# Antibody design review: a glutaredoxin family protein from Actinomycetota

The antibody Fv reviewed here covers two helices and the neighbouring loops of a glutaredoxin family protein from Actinomycetota. On this surface, acidic residues border a nonpolar patch that includes a tryptophan, and an arginine-rich tail runs alongside. All structures and binding effects described here are computed predictions, not measurements.

Target sequence: MASRVVFYTKPGCHLCDDARGLLDAWAVPYEVVESDPRYELRVPVVELDGAVIAEAPIDERALARELGVRRRNSV

Starting design: VH: EVQLVQSGAEVKKPGESLKISCKGSGYTFTQNLIGWVRQMPGKGLEWMGVILPLSNFTRYSPSFQGQVTISADKSISTAYLQWSSLKASDTAMYYCARVYREITPDEIDFYMDVWGKGTTVTVSS VL: QSVLTQPPSASGTPGQRVTISCSGSSSNIGDNDVYWYQQLPGTAPKLFIYRNNERPSGVPDRFSGSKSGTSASLAISGLRSEDEADYYCAADEGLPLKWVFGTGTKVTVL

Predicted starting complex, target first:
Amino acid sequence: MASRVVFYTKPGCHLCDDARGLLDAWAVPYEVVESDPRYELRVPVVELDGAVIAEAPIDERALARELGVRRRNSV
Amino acid sequence: EVQLVQSGAEVKKPGESLKISCKGSGYTFTQNLIGWVRQMPGKGLEWMGVILPLSNFTRYSPSFQGQVTISADKSISTAYLQWSSLKASDTAMYYCARVYREITPDEIDFYMDVWGKGTTVTVSS
Amino acid sequence: QSVLTQPPSASGTPGQRVTISCSGSSSNIGDNDVYWYQQLPGTAPKLFIYRNNERPSGVPDRFSGSKSGTSASLAISGLRSEDEADYYCAADEGLPLKWVFGTGTKVTVL
């Protein structure tokens, strides 16, 4: 099954716009949800399969790892 | 054939503005990123930043944040590196490179696989 | 900005094996992939090694990369005069789309 990434944003959120651009640059497919009342004060928020894996302020290194972007090779 | 064609050499004075270009061909320009690399005379390579032309998303090296502007015009498959006010210390070779996005089910990897020939910028009084 | 440390020079005679070290940290080489670039005199860099030890099409198999801990190495076996160039390592600096380059090594063929 493909992983389900959901990106939560709101109008006028510059941090959200930057985080969205990062997901685009990483070629991560995601759904967009605007103005979710649960996250209004926390956006940008990223969920993976229903679990919040990142929120403001975004730790980009941790987010890349959770999404499988540029992972360290294991032996 | 994937190619990056960079604009010609520039001779400038301190305080002048400059915008140099990097035109991509032979691939889908908007689907990969363009990186910029500086090489000062007799020195090594320095990563400056990247852009995704599809969205104009950018990331800069901390050493270059606020010092240059990276931009793109996807309608003509061209990326740009721009200074508002050149300094003598900006004298260098500037390369653009395609950042290839290698996508697998488990990971996404990025590497600079095709390079332009460089643009020499000379800034002197 | 961080930098990866390389010896400033290395040399060998034709047919010899030359190795170039690249020293970094856990946040770059330790946790991330290493890349190697060849820069012939007066030309743009060319990707020779990616993902620590993989070669793009057209790069001879006498070029090999390895990494251990926070260090990486490029080996050139069967050294040829056309290998005389500057060689740079590079690694991700803890974040995709952010690289740090090595100081460069000039390889001389005697």

Antibody residues carry H: for the heavy chain or L: for the light chain, and target residues have no prefix. Numbering is sequential along each chain.

At the start, CDR-H2 lies along the helix spanning D18 to W26, CDR-H3 reaches across its end toward V69, and CDR-L3 meets the helix bearing E60 and R61.

## The CDR3 loops around W26

The first mutant, H:E107->D with L:L95->Y, is a better predicted binder than the start. The leucine touched only E60, whereas the tyrosine lies against W26, E60, R61 and A64 and hydrogen-bonds to E60. H:D107 forms a salt bridge with R72, where glutamate only grazed the tail. Either change could explain the gain, and both are carried forward.

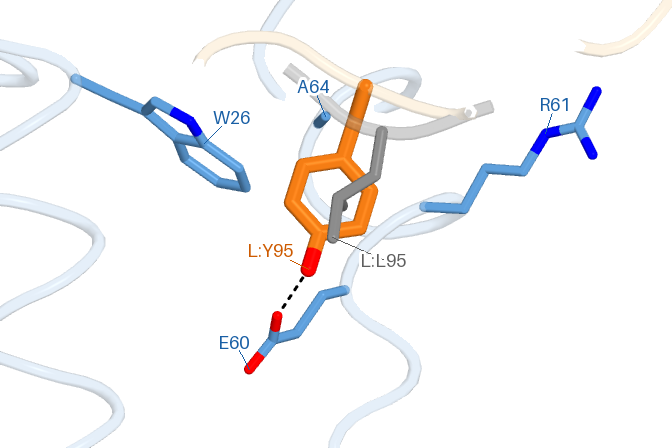
L:L95->Y beside W26, E60, R61 and A64, with the old side chain gray, the new one orange and target residues blue. These views use one predicted model apiece and draw its polar contacts as dashes; a bond that most other predictions lack is treated as absent in the text.

Adding H:E102->D and H:I108->W is predicted to improve binding. The tryptophan trades isoleucine's contact with A27 for V69 and R70, while neither acid at H:102 holds a steady contact. The broad ring plausibly covers the start of the tail better, although it is not tested alone. The salt bridges from L:D33 and L:D92 to R70 are lost, but both mutations are kept.

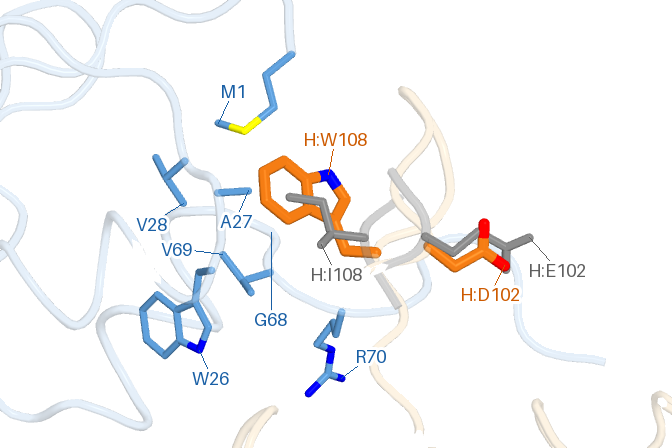
H:I108->W and H:E102->D, shown with W26, A27, G68, V69 and R70.

With H:D106->E and L:Y95->F, the antibody is a far poorer predicted binder than the best design so far. H:E106 loses the aspartate's backbone hydrogen bond with R72. Phenylalanine, lacking a hydroxyl, gives up the hydrogen bond to E60 and also leaves W26 and A64. These polar links may help position the two loops, and neither mutation is kept.

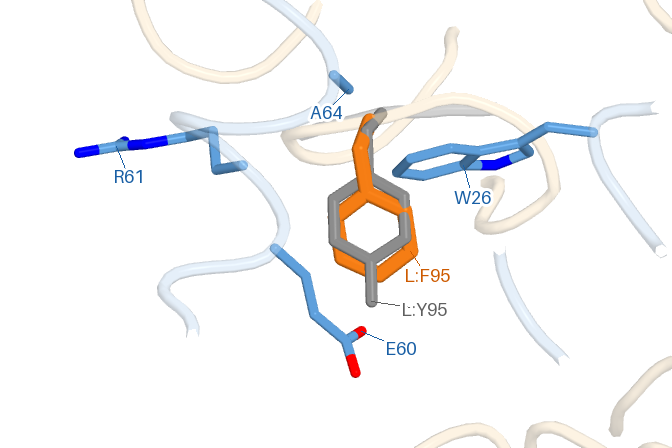
L:Y95->F among W26, E60, R61 and A64.

## The light chain beside E60 and R61

Pairing H:F110->I with L:D31->E is predicted to impair binding. The longer acid keeps the salt bridge to R61 and adds others to R65 and R70, while isoleucine touches W26 as phenylalanine did. The contacts alone do not explain the decline. An aromatic ring against W26 may be worth more than extra surface charge pairs. The pair is dropped.

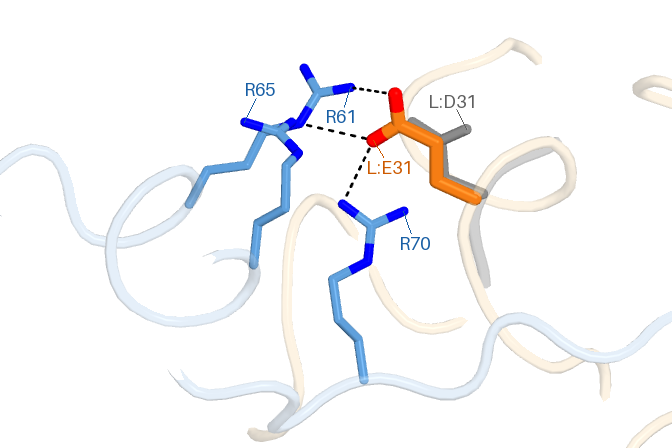
L:D31->E with R61, R65 and R70.

The mutant carrying L:P96->L and L:L97->I is a poorer predicted binder and is set aside. Proline touched V69 and made a backbone hydrogen bond to W26, whereas L:L96 sits against E60 and R61. At L:97, isoleucine keeps A25 but exchanges W26 for L22. L:Y95 also loses its contact with W26 and its hydrogen bond to E60, suggesting a loop that fits less closely.

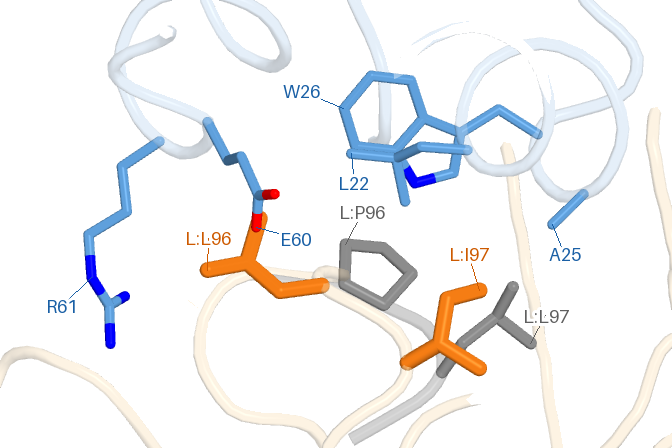
L:P96->L and L:L97->I near L22, A25, W26, E60 and R61, with the old binder overlaid on the new pose.

L:P96->L alone is predicted to improve binding and joins the best design so far. Leucine again leaves W26 and V69 for E60 and R61, whose side chains have nonpolar stems. The antibody shifts on the target, bringing H:F57 to D18 and H:W108 to G68. The comparison implicates L:L97->I in the previous decline, perhaps because a side chain branched close to the backbone fits this loop poorly.

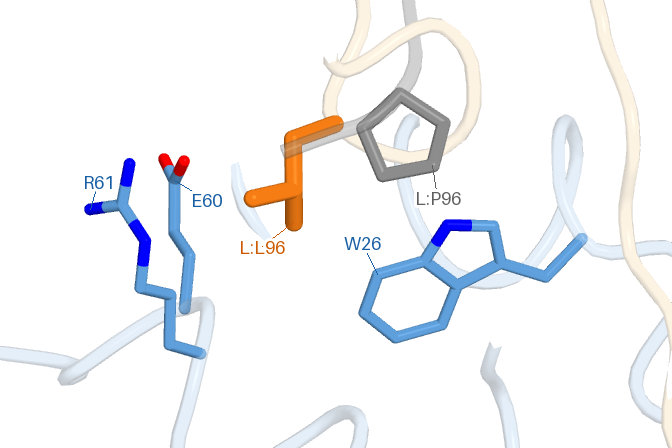
L:P96->L near W26, E60 and R61, with the old binder overlaid on the new pose.

Combining H:L52->Y with L:L96->Y gives a much poorer predicted binder. Each tyrosine keeps its leucine's partners, D24 and A25 for H:52 and E60 and R61 for L:96, and L:Y96 adds a hydrogen bond to the R61 backbone. Elsewhere, H:R101 loses its bond to D24 and H:D107 its salt bridge with R71. The added bulk may disturb CDR-H3 indirectly. Both leucines stay.

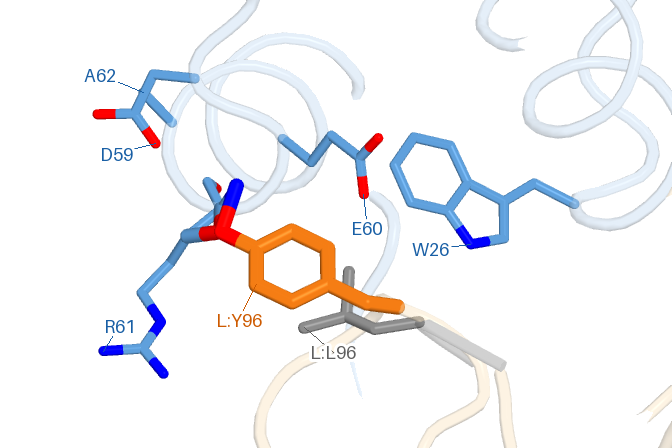
L:L96->Y beside W26, E60 and R61.

## CDR-H2 along the D18 helix

H:R59->W with H:F110->M is predicted to impair binding severely. Arginine bridged the acids D18 and E60 and leaned on L22, but the neutral tryptophan makes only glancing contact. Methionine likewise fails to replace the phenyl ring against A25 and W26. A charged contact and a nonpolar one disappear together, so their shares of the loss are unknown. Neither mutation is retained.

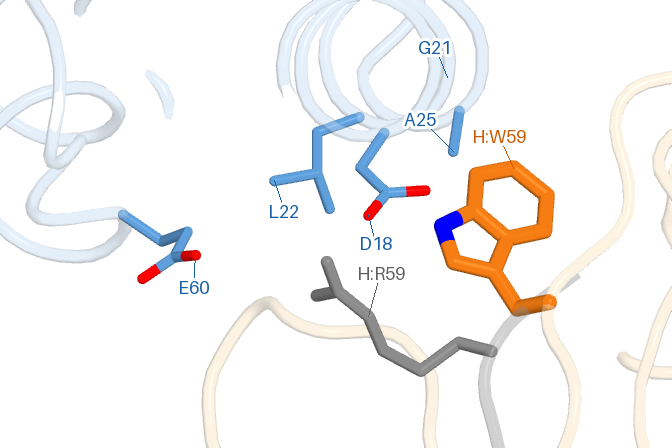
H:R59->W with D18, L22 and E60.

The single mutant H:F57->L is a poorer predicted binder. Leucine still meets D18 and G21, but H:F110 loses contact with W26. Glycine leaves a flat spot on a helix, which a ring may cover better than a smaller, branched side chain. Phenylalanine stays.

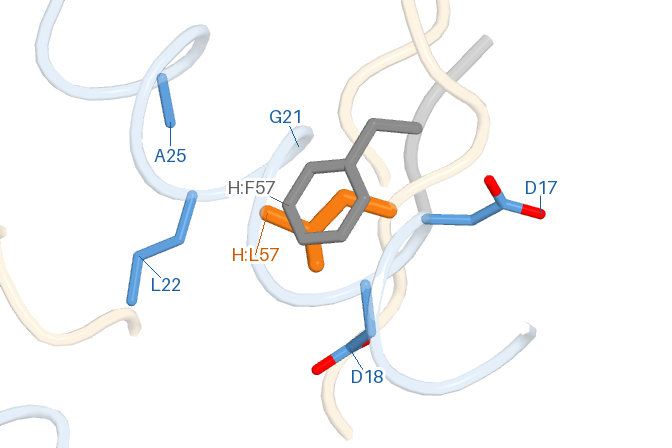
H:F57->L beside D17, D18, G21, L22 and A25.

H:R59->K leaves predicted binding about the same. Lysine keeps the salt bridge with E60 but lets go of D18 and L22. A positive charge near E60 therefore seems to matter more than spanning both acids. The best design so far retains arginine.

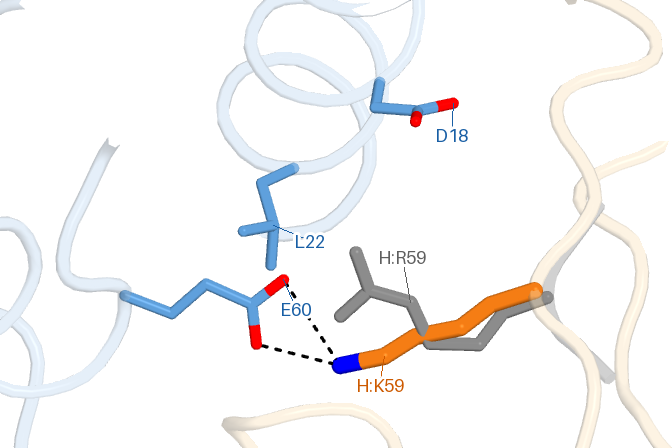
H:R59->K with D18, L22 and E60.

## CDR-H3 between the helix end and the tail

H:R101->W makes a far poorer predicted binder. Arginine hydrogen-bonded to the backbone of D24 and A25, near the helix end, where exposed carbonyls suit a positively charged donor. Tryptophan merely rests against A25, the antibody moves, and H:D107 and H:W108 lose contacts too. H:R101 appears to anchor the loop and is retained.

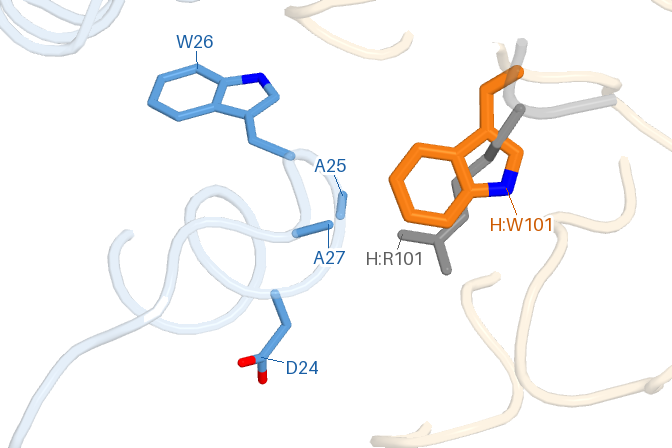
H:R101->W beside D24, A25, W26 and A27.

Together, H:D107->E and H:D109->S have little effect on predicted binding. Both aspartates formed salt bridges with R71. Now the glutamate pairs with R70 and the serine has no stable partner. New hydrogen bonds to V69 and R70 may offset those lost at D24 and W26, suggesting that the tail can be held in more than one way. The aspartates stay.

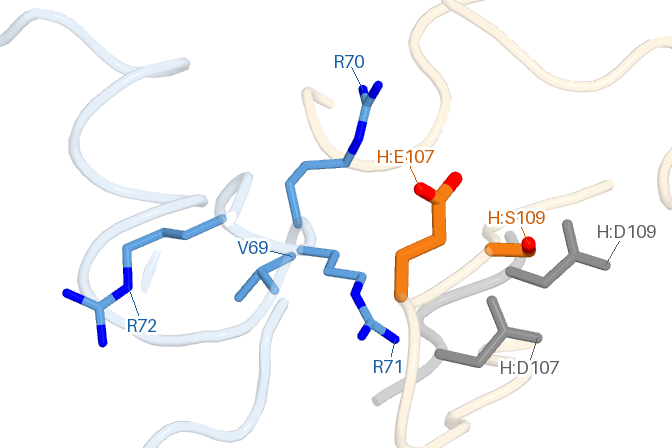
H:D107->E and H:D109->S along V69, R70, R71 and R72.

Introducing H:R101->L and H:W108->I is predicted to impair binding greatly. Leucine's side chain cannot hydrogen-bond to the helix end. Isoleucine finds no lasting contact, whereas tryptophan lay against W26, G68 and V69 and bonded to the backbones of W26 and R70. The pose changes and the mutant is discarded. Since replacing H:R101 alone can be very costly, the contribution of H:W108 remains uncertain.

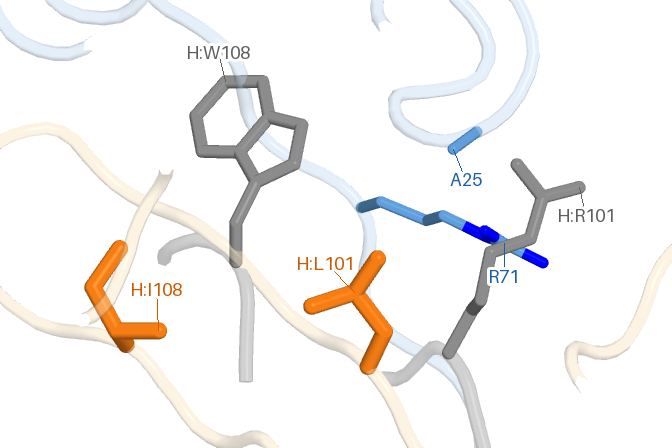
H:W108->I and H:R101->L near A25 and R71, with the old binder overlaid on the new pose.

## Around L22, A25 and R71

The mutant with L:Y35->F and L:L97->I is a much poorer predicted binder and is not kept. Local changes are small: L:35 loses a marginal contact with R71, and isoleucine touches L22 and A25 as leucine did. However, H:D107 and H:D109 both lose their salt bridges to R71. The tyrosine hydroxyl may help orient that arginine, or L:I97 may again fit poorly.

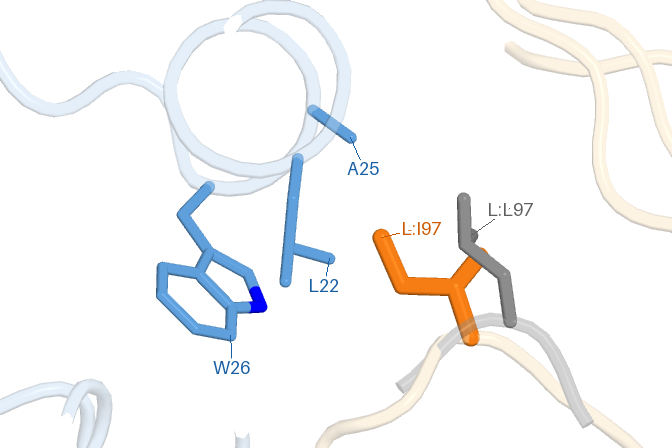
L:L97->I beside L22, A25 and W26.

H:F57->I with H:R101->N is predicted to impair binding sharply. Isoleucine keeps G21 but trades D18 for L22. Asparagine can donate hydrogen bonds, yet is probably too short to reach the backbone that arginine held. H:W108 also loses its bond to W26. This fits an anchoring role for H:R101, though losing the H:F57 ring may contribute. Both mutations are dropped.

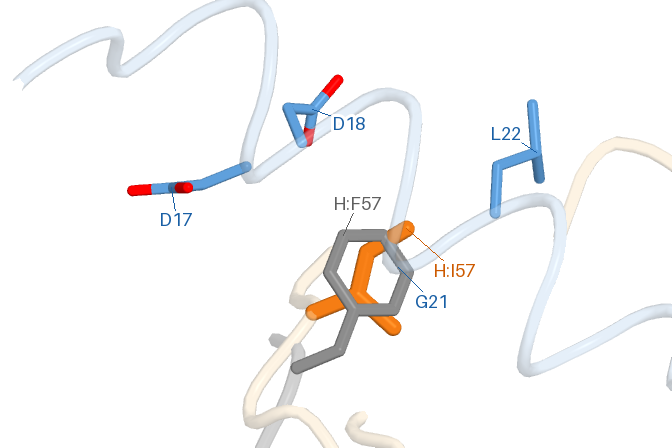
H:F57->I with D17, D18, G21 and L22.

Making H:D109->T and H:F110->R yields a far poorer predicted binder, and neither is adopted. Threonine gives up the salt bridge with R71. Arginine replaces the ring's contacts at A25 and W26 with a hydrogen bond to the W26 backbone, while H:W108 loses its bonds to W26 and R70. Removing an acid and adding a base probably suits the arginine-rich tail badly.

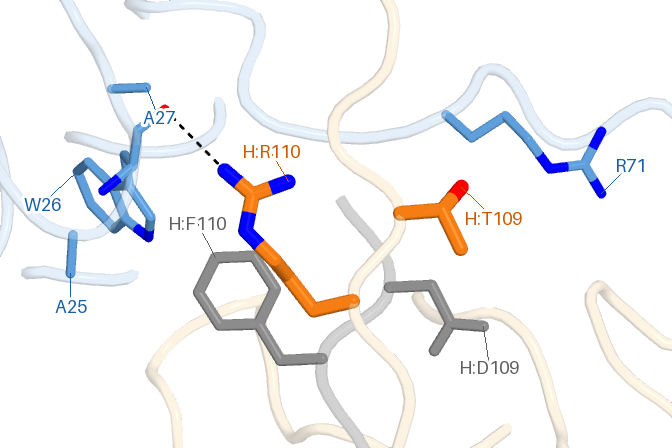
H:F110->R and H:D109->T near A25, W26, A27 and R71.

## The whole interface

The best design overall carries H:E102->D, H:E107->D, H:I108->W, L:L95->Y and L:P96->L. It is a far better predicted binder than the start, and its interface is modelled with confidence.

Final design: VH: EVQLVQSGAEVKKPGESLKISCKGSGYTFTQNLIGWVRQMPGKGLEWMGVILPLSNFTRYSPSFQGQVTISADKSISTAYLQWSSLKASDTAMYYCARVYRDITPDDWDFYMDVWGKGTTVTVSS VL: QSVLTQPPSASGTPGQRVTISCSGSSSNIGDNDVYWYQQLPGTAPKLFIYRNNERPSGVPDRFSGSKSGTSASLAISGLRSEDEADYYCAADEGYLLKWVFGTGTKVTVL

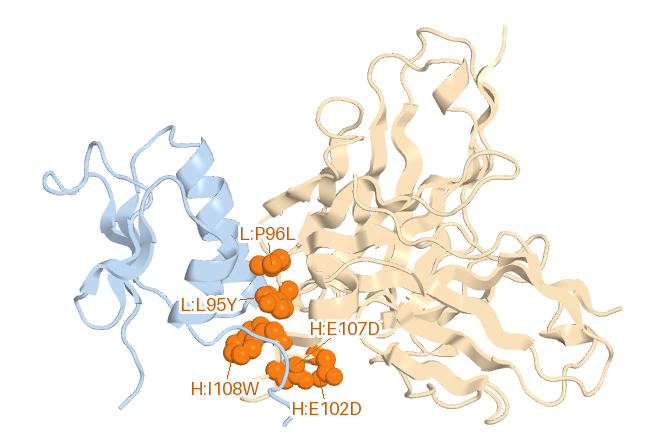
The final complex, with the target pale blue, the binder pale orange and side chains that differ from the start as orange spheres.

Along the D18 helix, the predictions favor arginine at H:101 to hold the D24 and A25 backbone, phenylalanine at H:57 over G21, and arginine or lysine at H:59 to reach E60. They also favor leucine over proline at L:96, against E60 and R61. Single mutations support these preferences.

Paired mutations suggest aromatic side chains around W26: tryptophan at H:108, phenylalanine at H:110 and tyrosine at L:95. In the final pose, that tyrosine contacts R71 and makes a backbone hydrogen bond to W26. Aspartates at H:106, H:107 and H:109 complement the tail's arginines, although glutamate at H:107 with serine at H:109 does about as well.

The predictions argue against replacing H:R101, placing isoleucine at L:97, or enlarging H:L52 and L:L96 together. They also counsel caution over removing the hydroxyls of L:Y35 and L:Y95. Overall, they favor a binder that holds the helix end, covers the W26 patch and offers negative charge to the tail.